# Designing a minibinder against a BACON domain-containing protein

An exposed β-strand poses a particular chemical problem: its backbone offers hydrogen bonds, but a partner must also accommodate the side chains around it. On this BACON domain-containing protein from Bacteroidaceae, those mix aromatic rings with polar and acidic groups. The 73-residue starting minibinder pairs its own strand with the target's and brings helices alongside. All structures and binding effects here are predicted in silico, not measured.

Target sequence: MLISFFVSALMVACSDPDCLNRTDISDDRPEDMMEIKDCIHLSGHEVVFDNTANIDTITTGSNIWYFTGLVDYDTYEGIYTFTSDSQEDERIFQYYWISYRKIGLNTIQIIVKENLTYYSRKIKLEVCSGNFYDHISIIQKGLSK

Starting binder: DDAREQMANYFLYALRKAVRRRFGGGTVTFRLTRDDFDERDAIAERFRDGELSFEDAVRELRRLAEAIIARAQ

Computed backbone of the complex, before any changes:
Amino acid sequence: MLISFFVSALMVACSDPDCLNRTDISDDRPEDMMEIKDCIHLSGHEVVFDNTANIDTITTGSNIWYFTGLVDYDTYEGIYTFTSDSQEDERIFQYYWISYRKIGLNTIQIIVKENLTYYSRKIKLEVCSGNFYDHISIIQKGLSK
Amino acid sequence: DDAREQMANYFLYALRKAVRRRFGGGTVTFRLTRDDFDERDAIAERFRDGELSFEDAVRELRRLAEAIIARAQ
């Protein structure tokens, strides 16, 4: 098991500290959950596309974060991938109508296929850094009736 | 809703811990169903309504997470 923890910003010169991670916290002591601080800093939490094939990006303020999965709101199912390797960059994730990947360390690229239905479709893309979790809602409109 | 968001975060933490306990390191992919999300949200509602303490809600989320990971084979 990889154990990471970080001394508070009082001892860190000139750089933003990484998110505090208490991987050595006992699983049986929920009261020991540390206060969760945003250490990803997503530039936005929602992307709305029209029905066309399209591409957009969201940026992060941190170099240390991971894709953990997605929720498909049309089927109400989640697909999650957990890894212990912080260097799983550039992997392309694909699910039905959406592809996404990390570009460099600070950019999330989102690619959507054309929506030929008359219904909007939604995926919530999940990310994490340590114990902090965040998401991007991705909504693509359907054709006009 | 703060309670649903707080419980969703603990749920993801519990899932990650359950994965580590069962599979150790490496990469693990698994699915969550509509029922799983409904159970998570029901726990969050009971916590918000005062029917569950924080400690009991987290314990329920851990049990749900372990059950999900146990079926992931």
């Amino acid at each position: 098991m990889l154990i990471s923890f970080f001394v508070s910003a009082l001892m860190v010169a000139c750089s933003d500290p990484d998110c505090l991670n208490r991987t050595d916290i006992s699983d049986d002591r929920p009261e020991d959950m540390m206060e969760i601080k945003d250490c990803i800093h997503l530039s936005g939490h929602e992307v709305v596309f029209d029905n066309t094939a399209n591409i957009d990006t969201i940026t992060t303020g941190s170099n240390i974060w991971y894709f953990t999965g997605l929720v498909d709101y049309d089927t109400y199912e989640g697909i999650y991938t957990f890894t212990s390797d912080s260097q799983e960059d550039e992997r392309i994730f694909q699910y039905y109508w959406i592809s996404y990947r990390k570009i460099g360390l600070n950019t999330i690229q989102i690619i959507v296929k054309e929506n030929l239905t008359y219904y909007s479709r939604k995926i919530k893309l999940e990310v994490c850094s340590g114990n902090f979790y965040d998401h991007i809602s991705i909504i693509q409109k359907g054709l006009s009736k | 809703d703060d309670a649903r968001e707080q419980m969703a975060n603990y749920f993801l933490y519990a899932l990650r811990k359950a994965v580590r306990r069962r599979f150790g390191g490496g990469t693990v992919t698994f699915r969550l169903t509509r029922d799983d999300f409904d159970e998570r949200d029901a726990i969050a509602e009971r916590f918000r309504d005062g029917e569950l303490s924080f400690e009991d809600a987290v314990r329920e989320l851990r049990r749900l997470a372990e059950a999900i990971i146990a079926r992931a084979q």

Every mutation is in the binder, and each mutant is compared with the parent sequence, meaning the best design so far.

## 1. p.Lys17Arg and p.Phe54Ile

Relative to the parent sequence, this mutant is predicted to bind about the same, and it is set aside. In the first helix, Arg17 only grazes target Asp27 and Asp28, much as lysine grazed Ile25 and Asp27. In the third, Ile54 loses phenylalanine's contact with target Pro30, while binder Tyr10 gains one with target Met34.

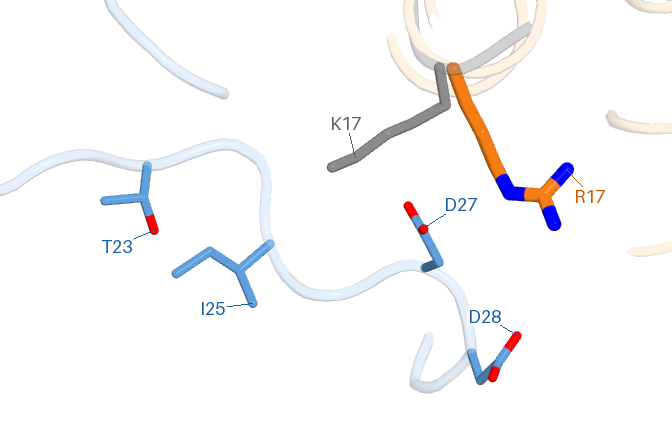
The p.Lys17Arg site near target Ile25, Asp27 and Asp28, with the old side chain gray, the new one orange and target residues blue. Only one of the repeated predictions is pictured each time, with dashes for its possible hydrogen bonds; the text goes by what most predictions agree on, which may be fewer bonds.

## 2. p.Glu5Leu and p.Arg20Phe

Swapping in these mutations is predicted to leave an equally good binder, so the parent sequence stays. Neither first-helix position touches the target steadily before or after, and the added hydrophobic surface apparently finds no partner.

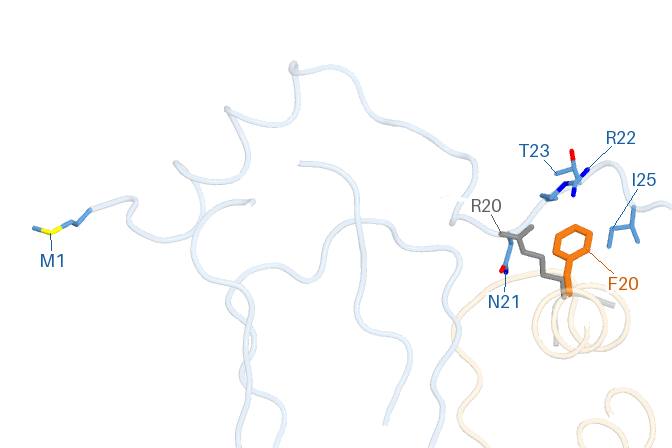
The p.Arg20Phe site with target Arg22, Thr23 and Ile25.

## 3. p.Arg31Lys and p.Leu32Val

This mutant is a stronger predicted binder and becomes the parent sequence. On the binder's strand, Lys31 keeps the salt bridge to target Glu77 and rests against that residue instead of Ile79. Val32 retains backbone pairing with target Gly78 and packing on Tyr80. Valine's preference for strands may help, but the two effects cannot be separated.

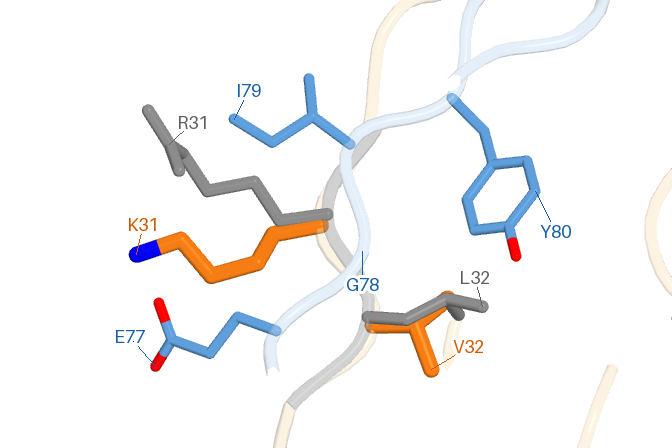
The p.Arg31Lys and p.Leu32Val sites with target Glu77, Gly78, Ile79 and Tyr80.

## 4. p.Leu12Arg

With p.Leu12Arg present, the binder's grip is expected to hold, and the parent sequence is retained. Leucine in the first helix lies against target Tyr80 and Tyr133. Arginine keeps only the latter and adds a salt bridge to target Glu126, but approaches the like-charged Lys124. Binder Leu15 also leaves target Phe82. Gains and losses plausibly cancel.

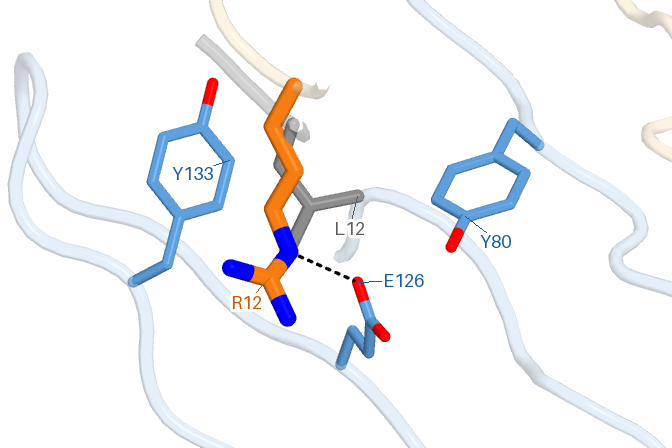
The p.Leu12Arg site with target Tyr80, Glu126 and Tyr133.

## 5. p.Lys17Glu and p.Val58Ile

By the model's reckoning, this mutant is about as good as the parent sequence, which stays. Glu17 drops lysine's contact with target Asp27, and binder Arg21 loses its salt bridge there. Third-helix Ile58 leaves target Pro30, while binder Tyr10 gains a hydrogen bond to the target Met34 backbone. The lost contacts seem peripheral.

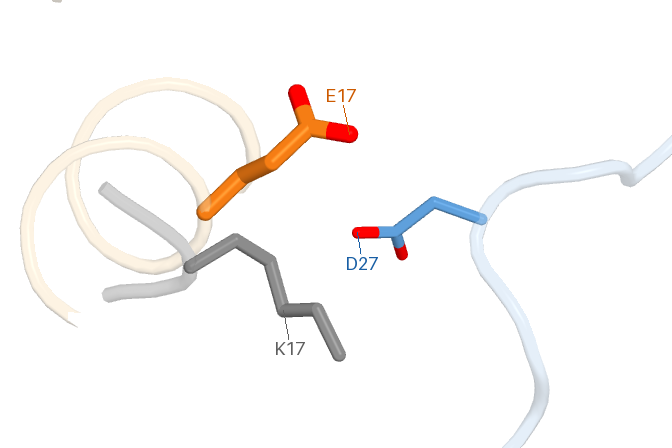
The p.Lys17Glu site with target Asp27.

## 6. p.Leu12Val

Compared with the parent sequence, the p.Leu12Val mutant is predicted to bind better, and it is carried forward. Valine preserves contact with target Tyr80 and Tyr133, and binder Asn9 now reaches Tyr133 too. A shorter side chain than leucine or arginine may let the helix settle closer to these rings.

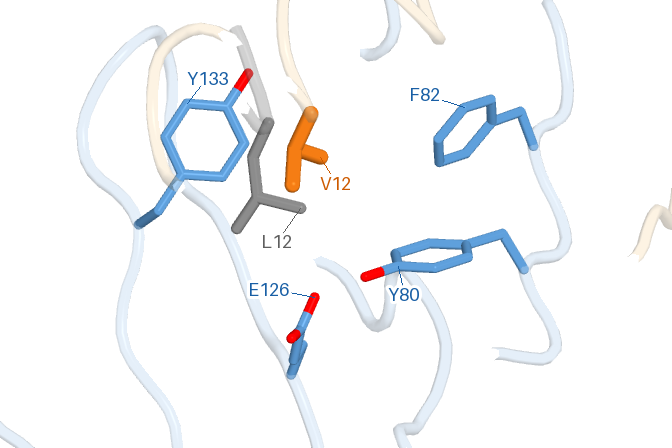
The p.Leu12Val site with target Tyr80, Phe82, Glu126 and Tyr133.

## 7. p.Arg16Tyr

Introducing p.Arg16Tyr leaves predicted binding about level, and it is not kept. This first-helix position still leans on target Phe82 but loses its hydrogen bond to target Tyr133. Neither that bond nor the positive charge appears essential when an aromatic ring stands in.

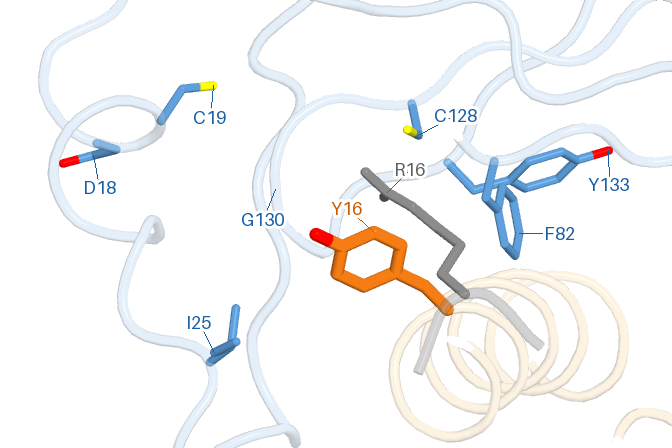
The p.Arg16Tyr site with target Phe82, Cys128, Gly130 and Tyr133.

## 8. p.Gln6His and p.Phe30Tyr

This mutant is a far weaker predicted binder and is discarded. First-helix His6 touches target Met34 just as glutamine does. On the strand, Tyr30 keeps its backbone pairing and packing with target Tyr80 but loses Phe82, as does binder Leu15, while binder Arg20 gains contact with that ring. A hydroxyl intruding into a nonpolar cluster is the likelier cause, though it is not tested alone.

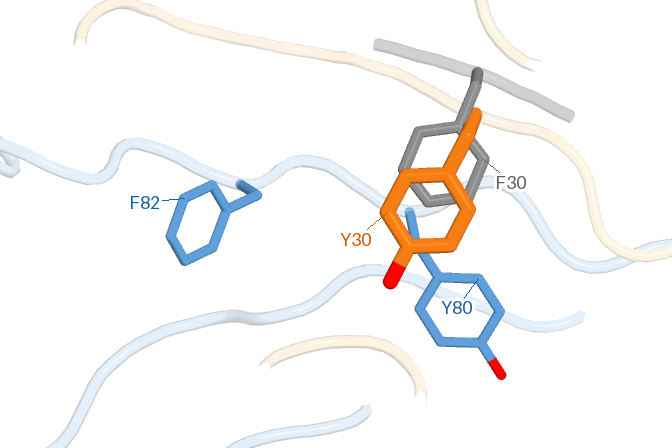
The p.Phe30Tyr site with target Tyr80 and Phe82.

## 9. p.Lys17Asn and p.Phe30Asp

With both mutations present, the binder's hold is predicted to loosen drastically, so neither is kept. No reliable binding arrangement emerges. Lys17 has no steady contact to lose, whereas Phe30 lies against target Tyr80 and Phe82. Replacing its ring with a carboxylate probably removes packing and makes burial costly.

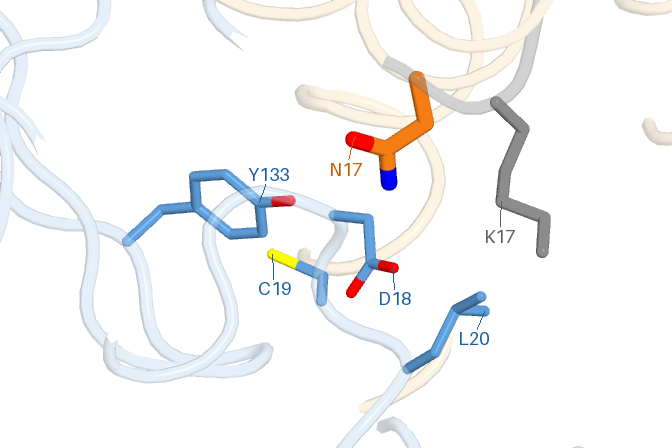
The p.Lys17Asn site, with the mutant overlaid on the earlier design's pose, near target Asp18, Cys19, Leu20 and Tyr133.

## 10. p.Arg20Glu and p.Phe37Val

By the model's reckoning, this mutant is much weaker and is dropped. It cannot be placed confidently on the target. In the second helix, Phe37 covers target Val71, Tyr76, Glu77 and Gly78, and valine may be too short to do so. Arg20 has no steady contact, but reversing its charge near an acidic target could also contribute.

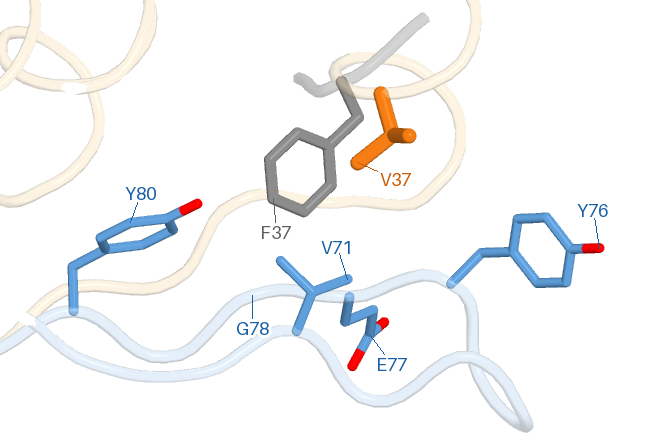
The p.Phe37Val site with target Val71, Tyr76, Glu77 and Gly78.

## 11. p.Arg16Leu and p.Thr29Val

Relative to the parent sequence, this mutant is predicted to bind worse, and it is not retained. Leu16 stays on target Phe82 without bonding to Tyr133. On the strand, Val29 replaces a hydrogen bond to target Thr81 with simple packing. Since tyrosine at 16 loses the Tyr133 bond harmlessly, the missing threonine hydroxyl is suspect, although leucine may share the blame.

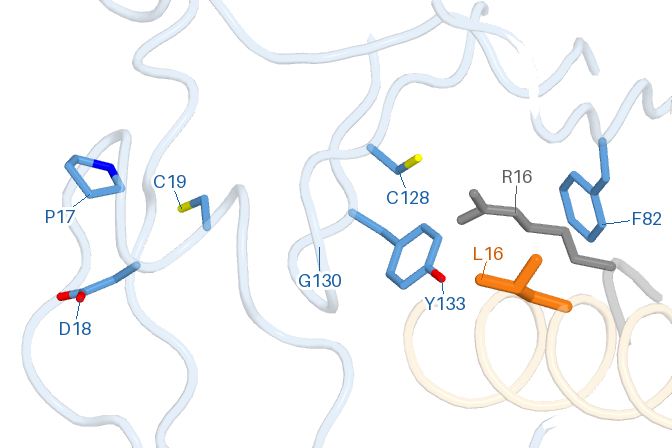
The p.Arg16Leu site with target Phe82, Cys128, Gly130 and Tyr133.

## 12. p.Leu15Tyr and p.Arg16Leu

Swapping in this pair gives a far weaker predicted binder, and the parent sequence stands. Tyr15 loses leucine's contact with target Phe82, and Leu16 again lacks the Tyr133 bond. The binder shifts, pulling its Phe30 off target Tyr80 and its Asn9 off Tyr133. Excess bulk at 15 could explain a larger loss than in the previous Leu16 mutant.

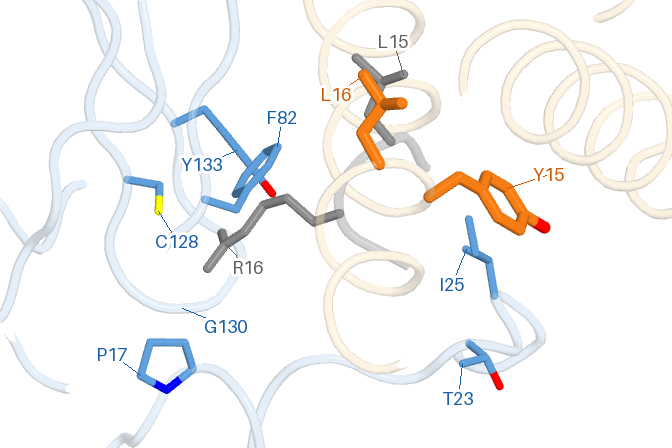
The p.Leu15Tyr and p.Arg16Leu sites with target Phe82, Gly130 and Tyr133.

## 13. p.Phe37Arg

The p.Phe37Arg mutant is a stronger predicted binder and becomes the parent sequence. Arginine still covers target Val71, Tyr76 and Glu77 and adds a hydrogen bond to the Tyr76 backbone. Binder Arg34 moves its hydrogen bonding from target Tyr76 to Thr75, and binder Val32 picks up packing on Gly78. Arginine seems to combine the reach valine lacks with a useful polar tip.

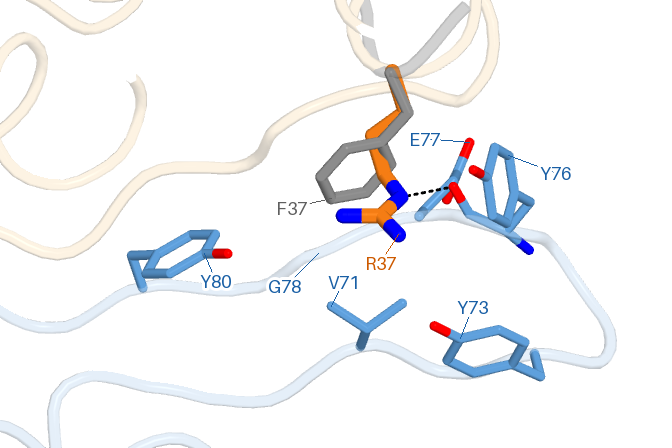
The p.Phe37Arg site with target Val71, Tyr76, Glu77 and Gly78.

## 14. p.Ala8Asn

With p.Ala8Asn present, the binder's hold is expected to loosen, so alanine stays. This first-helix position goes from no steady contact to brushing target Glu126, and binder Phe54 loses target Glu31. These small changes hardly explain the result, though asparagine's poorer helix propensity might.

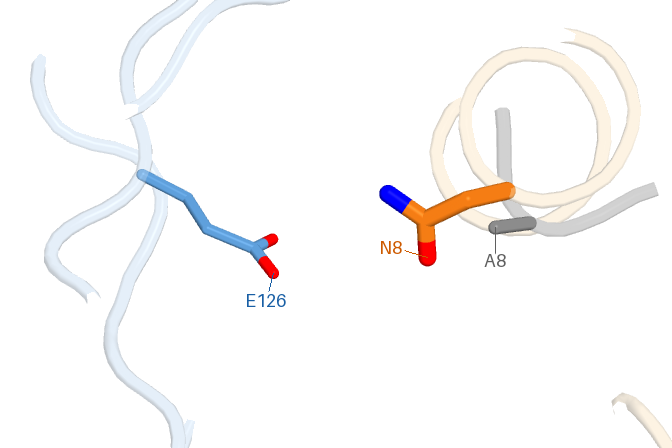
The p.Ala8Asn site with target Glu126.

## 15. p.Ala8Asn and p.Arg16Gln

By the model's reckoning, this mutant roughly equals the parent sequence, which is kept. Asn8 again brushes target Glu126. Gln16 retains packing on target Phe82 and the Tyr133 hydrogen bond, but loses Tyr133 packing and a bond to the Gly130 backbone. Binder Glu5 gains a salt bridge to target Lys124. Since Asn8 alone is unfavorable, glutamine appears to compensate.

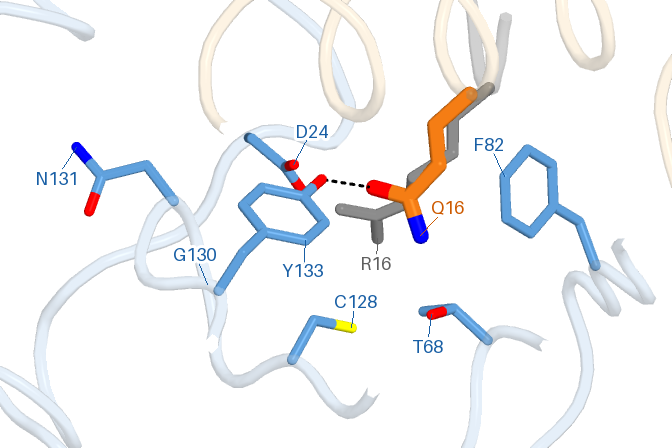
The p.Arg16Gln site with target Phe82, Gly130 and Tyr133.

## 16. p.Val32His

Against the parent sequence, the p.Val32His mutant is expected to bind far worse, and it is discarded. Histidine keeps the pairing with target Gly78 and adds hydrogen bonds to the backbones of target Leu70 and Ile79. However, the binder shifts, and its Arg16 loses its bonds to target Gly130 and Tyr133. The polar ring seems to gain local contacts at the expense of overall fit.

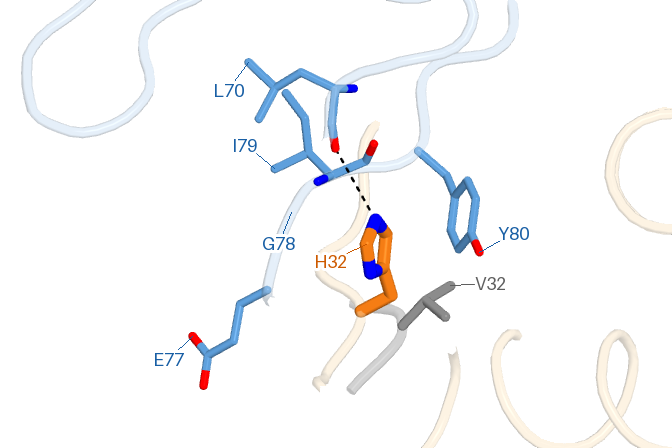
The p.Val32His site with target Leu70, Gly78, Ile79 and Tyr80.

## 17. p.Leu15Phe and p.Gly26Met

Introducing these mutations leaves a much weaker predicted binder, and neither is kept. Phe15 contacts target Tyr80 instead of Phe82. In the loop before the strand, Met26 loses glycine's backbone hydrogen bonds to target Ser84 and only skims Phe82 and Thr83. Crowding at 15, lost glycine flexibility, or both could be responsible.

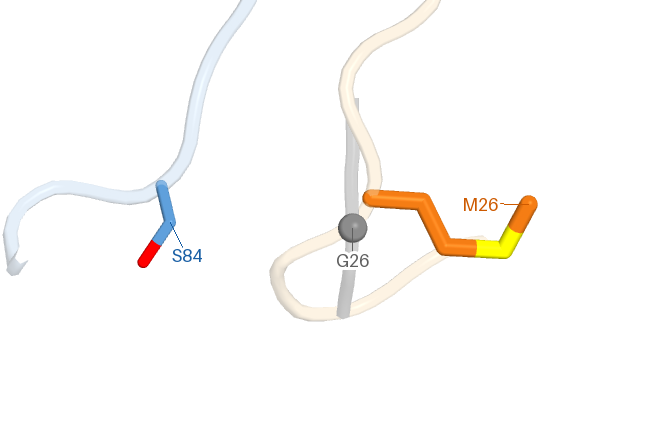
The p.Gly26Met site with target Ser84.

## The resulting design

The best design is mutant 13, carrying p.Leu12Val, p.Arg31Lys, p.Leu32Val and p.Phe37Arg. It is predicted to bind far better than the start, with a confidently modelled interface.

Final binder: DDAREQMANYFVYALRKAVRRRFGGGTVTFKVTRDDRDERDAIAERFRDGELSFEDAVRELRRLAEAIIARAQ

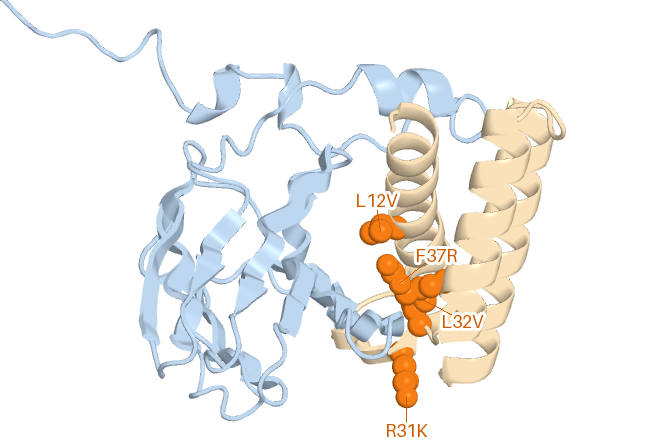
The final complex, with the target pale blue, the binder pale orange and side chains that differ from the start as orange spheres.

## What this target wants

The predictions favor an intact strand pairing, with binder Gly26, Val28, Phe30 and Val32 bonded through their backbones to target Ser84, Phe82, Tyr80 and Gly78. Alongside it, they support keeping binder Thr29 opposite target Thr81 and Lys31 opposite Glu77.

Around target Tyr80, Phe82 and Tyr133, they favor closely fitted nonpolar binder side chains: valine at 12 and 32, leucine at 15 and phenylalanine at 30. Binder position 16 accepts arginine, tyrosine or glutamine against target Phe82, while 37 does best with a long side chain that can both pack and hydrogen-bond at target Tyr76.

They disfavor histidine at binder position 32 and asparagine alone at 8. On the less certain evidence of paired mutations, they also argue against polar groups at 30, aromatics at 15, leucine at 16, valine at 29 or 37, and replacing Gly26.